Researcher: The target is a DUF6984 domain-containing protein from Bacteroidota.

Target sequence: MAERREVREEELVLVKHLIQLGGENPSDFELPMMVDDYENAVMGSINFTEPEKSPYKGDIVQVVYRDVDRVPVVITLTKNENNEILDMDFWKKDFSKLQQYPKPEDVQIFNNNGLV

Starting minibinder: RRRRRRRLVTFYARIYVGGEIYDAAVLADLDGDVDDDEVKAAAEEIKEILLSLISERYPGARVRVTIWFDN

Modeller: Every structure and binding outcome here comes from computation rather than measurement.

Researcher: What does K47M do in the binder's helix?

Modeller: Predicted affinity decreases, so the starting design stays. Lys47 only grazes the target's Val116, yet with methionine the binder cannot be placed reliably. So faint a contact doesn't explain the result.

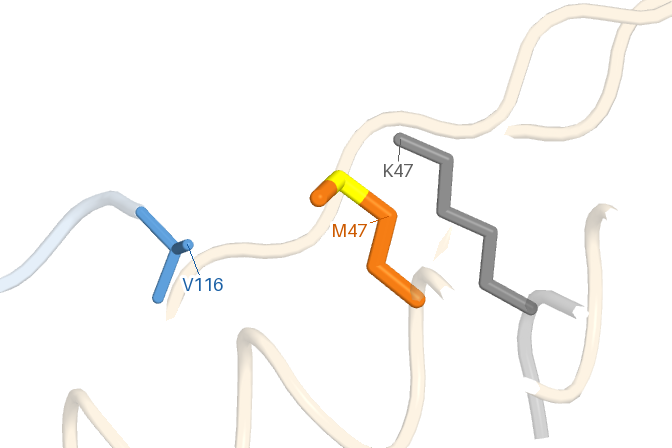
K47M beside the target's Val116, with the old side chain gray, the new one orange and target residues blue. Throughout, dashed lines are the polar contacts of just the one model drawn; some don't hold up in repeat predictions, and the text doesn't count them.

Researcher: And W68Y, in the binder's third strand?

Modeller: The modelled interface improves greatly, making this the best design so far. Trp68 lies against the target's Val74, Trp91, Phe110, Gly114 and Leu115; tyrosine keeps only Trp91 and Leu115. Elsewhere, binder Tyr12, Ile21 and Tyr22 gain contacts with target Lys93, Ala41 and Asn40, respectively. The smaller ring may let the whole sheet settle better.

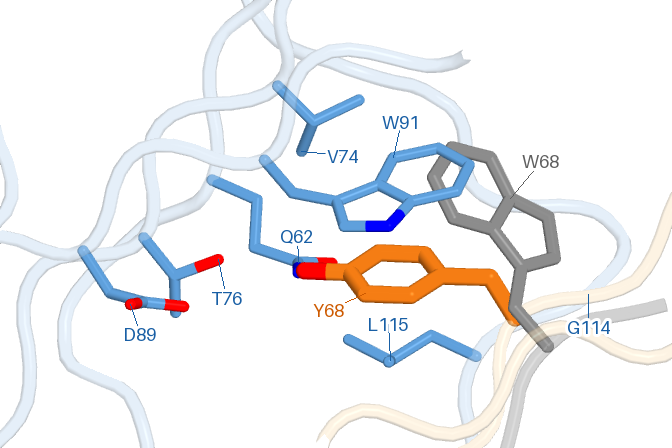
W68Y with target residues including Val74, Trp91 and Leu115.

Researcher: What about E20A, I21V and D23N together, in the second strand?

Modeller: Predicted affinity decreases, and they are dropped. Ala20 removes a like-charge pairing with the target's Glu39 but hardly reaches it. Binder Val21 keeps isoleucine's contacts with target Tyr38, Glu39 and Ala41, and binder Asn23 still meets target Phe95. Binder Tyr22 loses its hydrogen bond to target Asn40. No single mutation can be blamed.

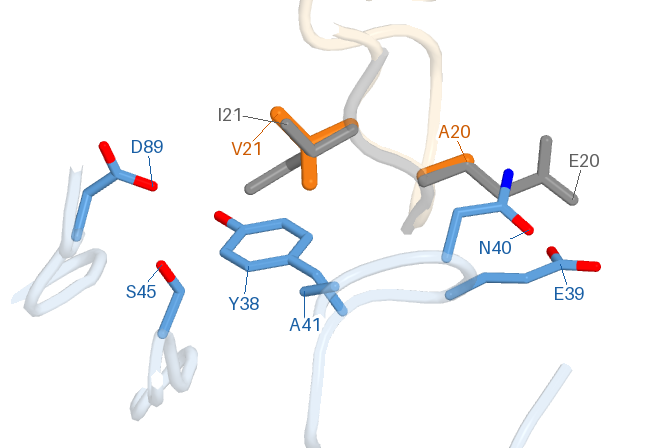
I21V and E20A near the target's Tyr38, Glu39 and Ala41.

Researcher: How does D23I fare?

Modeller: The modelled interface deteriorates sharply. Binder Asp23 rests against the target's Phe95, which might seem to invite a hydrophobic neighbour, but isoleucine yields no dependable complex. Since asparagine keeps that contact, a small polar group may fit better.

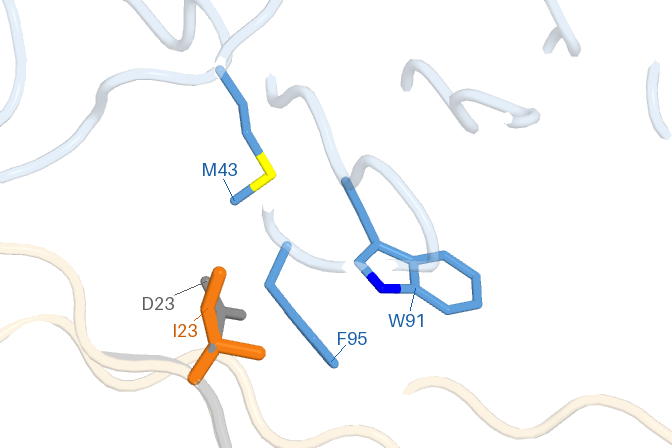
D23I near the target's Met43, Trp91 and Phe95.

Researcher: What happens with R64S, in the third strand?

Modeller: There is a large decrease in predicted affinity. Binder Arg64 lies along the target's Tyr56 and forms a salt bridge with its Asp87. Serine has neither the reach nor the charge, which probably explains why the binding position becomes uncertain.

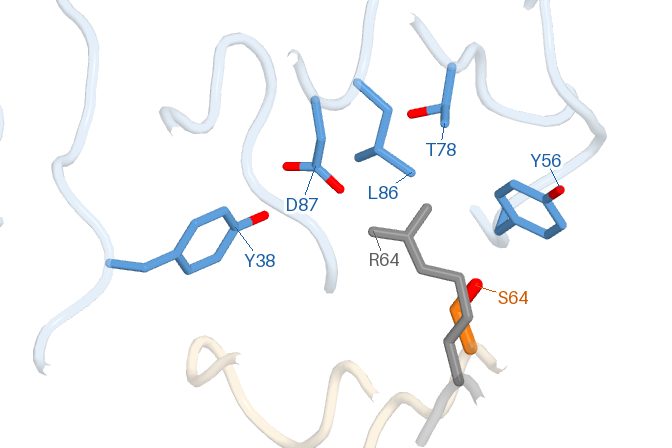
R64S with the target's Tyr56 and Asp87.

Researcher: And E20L on its own?

Modeller: Predicted affinity decreases. Leucine keeps glutamate's contact with the target's Glu39 without the like charge, but binder Arg14 loses close packing with target Asp89, and binder Tyr22 its bond to target Asn40. Removing an apparent repulsion is not enough.

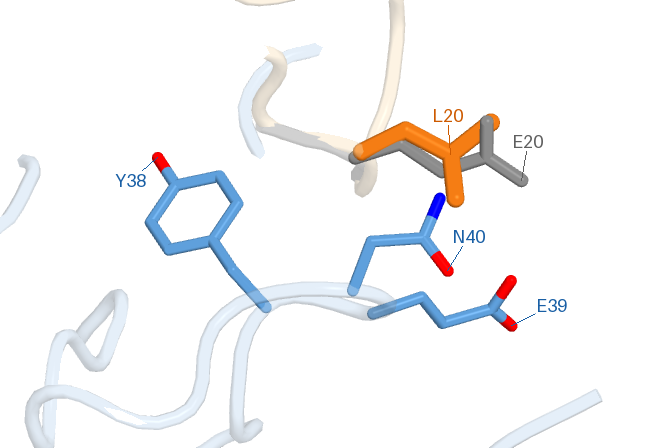
E20L beside the target's Tyr38, Glu39 and Asn40.

Researcher: What comes of combining E44D, F69E and D70S?

Modeller: The modelled interface deteriorates badly. Binder Glu44 only brushes the target's Val116, but binder Phe69 lies against target Asn113 and Gly114, with a backbone hydrogen bond to the latter, and binder Asp70 forms a salt bridge with target Lys93. None of the replacements holds a lasting contact. The strand's end seems to detach, though the mutations' effects cannot be separated.

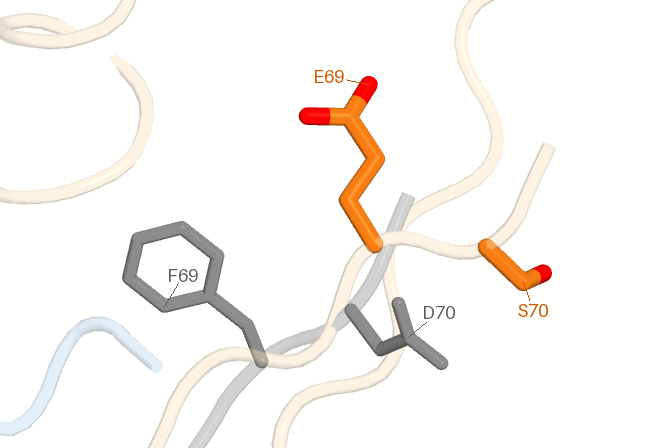
F69E and D70S, with the old binder laid onto the new pose and no target residue close enough to draw.

Researcher: How about R62H, in the loop before that strand?

Modeller: Predicted affinity decreases steeply. Binder Arg62 hydrogen-bonds to the backbone of the target's Pro51 and Glu52. Histidine still nestles there, adding contact with target Ser54, but loses the Glu52 bond. Arginine's longer reach and branched donor group probably serve this backbone better.

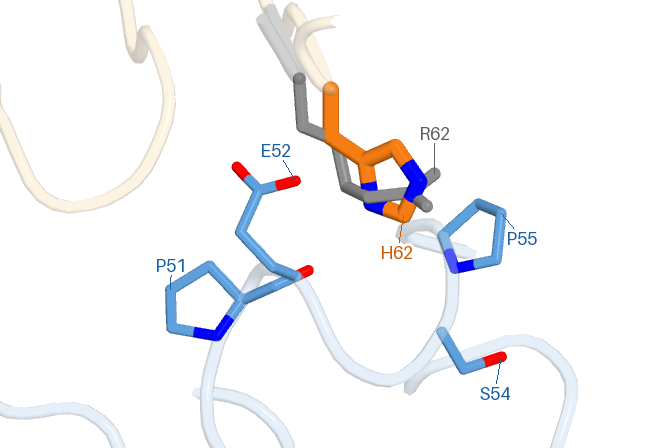
R62H with the target's Pro51, Glu52, Ser54 and Pro55.

Researcher: What does I21K do?

Modeller: It makes the modelled interface deteriorate considerably. Binder Ile21 sits against the target's Tyr38 and Ala41 and shares a backbone hydrogen bond with its Glu39. Lysine keeps only Tyr38, gaining a hydrogen bond to target Ser45 and a salt bridge with target Asp89. Meanwhile, binder Arg14 loses hold of target Phe90 and Trp91. The new charge may displace that arginine.

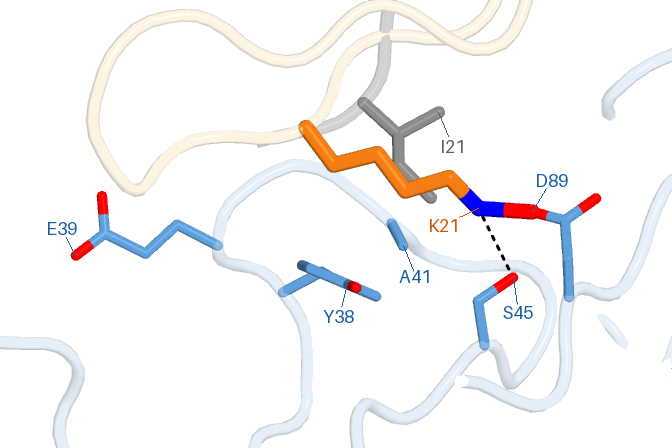
I21K among the target's Tyr38, Ala41, Ser45 and Asp89.

Researcher: And Y68L?

Modeller: Predicted affinity decreases markedly. Leucine retains tyrosine's contacts with the target's Trp91 and Leu115 and adds Val74 and Phe110, but binder Ile21 loses its backbone bond to target Glu39. With tryptophan also behind tyrosine, shape or the hydroxyl seems to matter more than hydrophobic contact alone.

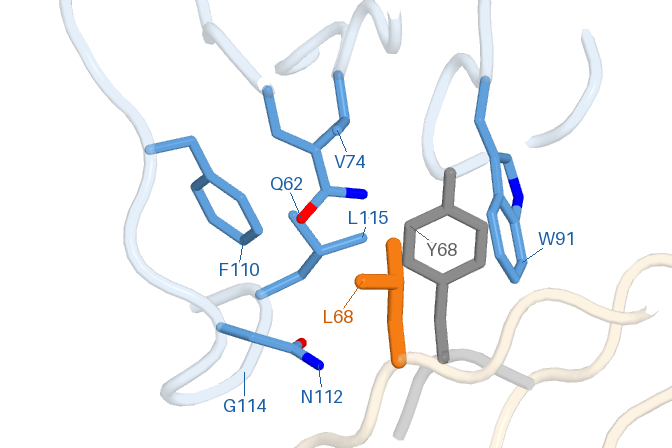
Y68L with the target's Val74, Trp91, Phe110 and Leu115.

Researcher: What about D23V?

Modeller: A large decrease in predicted affinity follows. As with isoleucine, aspartate's contact with the target's Phe95 gives way to an uncertain complex. Both replacements are nonpolar and branch near the backbone, and either feature could be responsible.

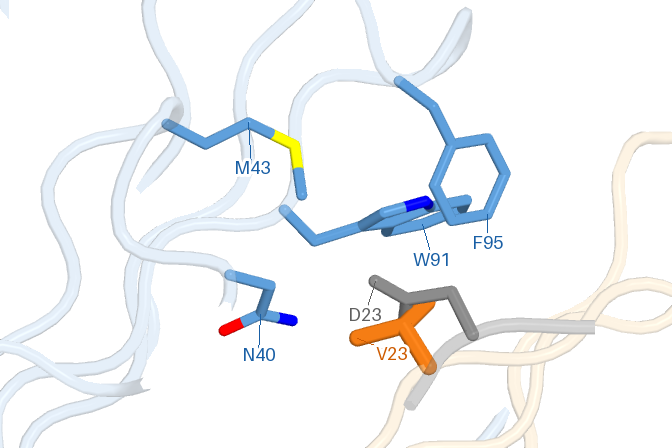
D23V near the target's Trp91 and Phe95.

Researcher: How does Y16F fare, in the first strand?

Modeller: Predicted affinity increases, and Phe16 joins Tyr68 in the best design so far. Losing the hydroxyl costs a hydrogen bond to the target's Asp89, but the ring stays against that residue and now meets target Tyr38. Binder Arg14 gains a bond to target Ser45, while binder Ile21 loses contact with target Glu39 and Ala41. Aromatic packing may be worth more here than the hydroxyl.

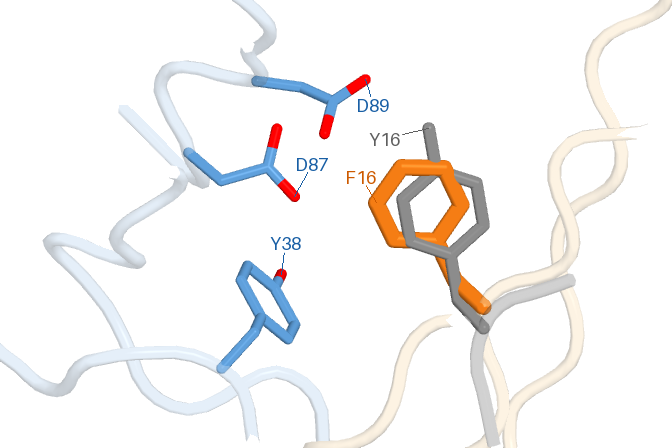
Y16F with the target's Tyr38, Asp87 and Asp89.

Researcher: What do R62P, Y68W and F69Y do together?

Modeller: The modelled interface deteriorates greatly. Binder Pro62 touches the target's Pro51 and Glu52 but cannot donate arginine's hydrogen bonds. Binder Trp68 adds contact with target Lys93 and Leu115, while binder Tyr69 gains a backbone bond to target Gly114 and loses Asn113. Earlier trials cast suspicion on positions 62 and 68, but this one isolates neither.

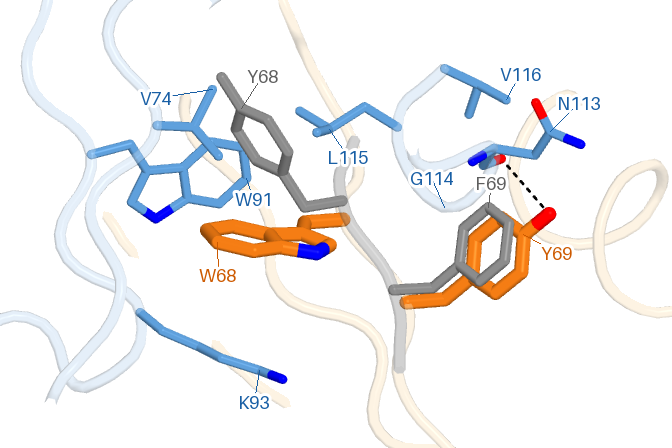
Y68W and F69Y near the target's Trp91, Lys93, Gly114 and Leu115.

Researcher: And D70Q?

Modeller: Predicted affinity decreases substantially. Binder Asp70 touches the target's Leu115 and forms a salt bridge with its Lys93; neutral glutamine holds neither. Like serine earlier, it suggests that a negative charge secures this end of the strand.

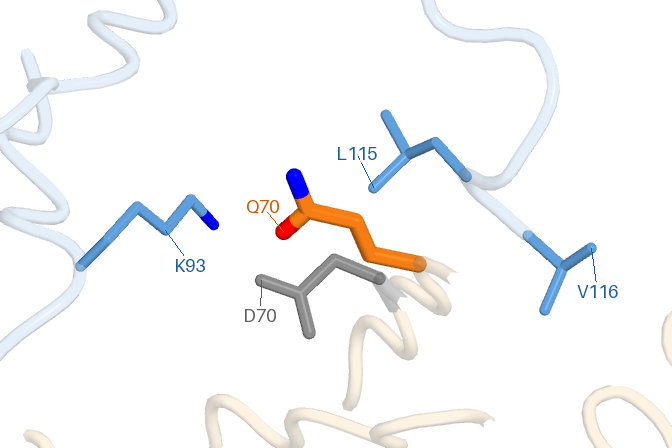
D70Q near the target's Lys93, Leu115 and Val116.

Researcher: What happens with R64E?

Modeller: The modelled interface deteriorates severely, leaving no trustworthy binding position. Glutamate would face the target's Asp87 with like charge, replacing arginine's salt bridge and its contact with target Tyr56. Together with the serine result, this points to a need for a long, positive side chain.

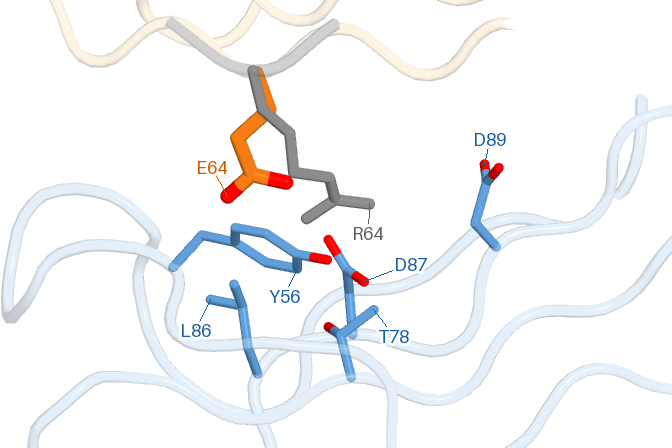
R64E laid onto the earlier design's pose, near the target's Tyr56, Asp87 and Asp89.

Researcher: What about G18N, G19N and S55R together?

Modeller: Predicted affinity increases, and all three enter the best design so far. The binder's loop glycines only skim the target. Now binder Asn18 rests on target Glu52, while binder Asn19 lies against target Tyr38 and hydrogen-bonds to Asp36, Asn47 and the backbone of Asp37 and Glu39. Helix position 55 makes no lasting contact either way. Asn19's amide plausibly suits this polar patch, but no variant isolates it.

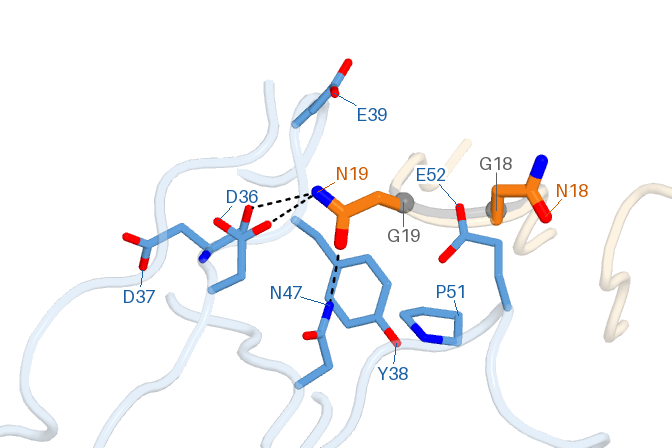
G19N and G18N with the target's Asp36, Asp37, Tyr38, Glu39, Asn47 and Glu52.

Researcher: And Y68W alone, on this design?

Modeller: Predicted affinity decreases sharply, so tyrosine stays. Tryptophan keeps the target's Trp91 and Leu115, trading Val74 for Lys93, Phe110 and Gly114. Binder Arg14 loses its bond to target Ser45, and binder Asn18 leaves target Glu52. The bulkier ring may again compromise the wider fit.

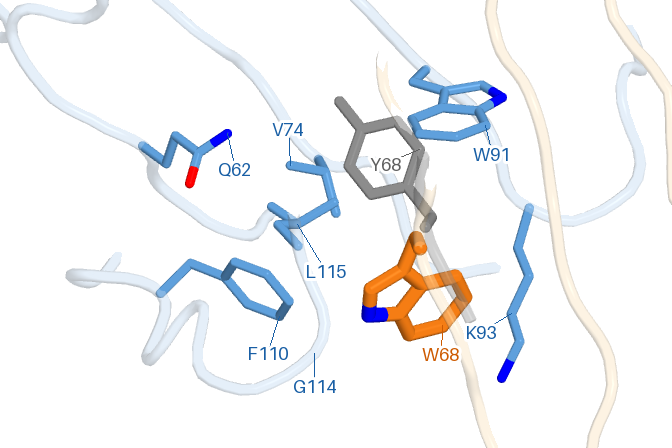
Y68W with target residues including Val74, Trp91, Lys93 and Phe110.

Researcher: Which design is best overall?

Modeller: The one carrying Y16F, G18N, G19N, S55R and W68Y. Its modelled interface is confidently placed and greatly improved over the start.

Final sequence: RRRRRRRLVTFYARIFVNNEIYDAAVLADLDGDVDDDEVKAAAEEIKEILLSLIRERYPGARVRVTIYFDN

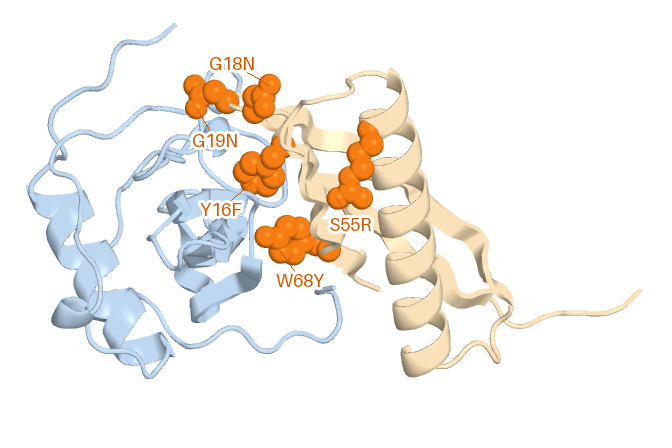
The final complex, with the target pale blue, the binder pale orange and side chains that differ from the start as orange spheres.

Researcher: What does this target want from a binder?

Modeller: The predictions favor a sheet with aromatic side chains in the middle and complementary charges around them. That means binder Tyr68 against target Val74, Trp91 and Leu115, and binder Phe16 and Ile21 against target Tyr38. Binder Arg64 pairs with target Asp87, binder Asp70 with target Lys93, and binder Arg62 reaches the target's Pro51 and Glu52. Binder Tyr12 and Arg14, never varied, cover target Trp91, with the arginine also pairing with Asp89. Asparagines at binder positions 18 and 19 are favored as a package with Arg55.

On the binder, the predictions argue against tryptophan or leucine at 68, branched hydrophobic residues at 23, lysine at 21, and replacing the charged residues at 20, 47, 62, 64 or 70. They favor a good fit across the whole sheet over extra contacts at any one position.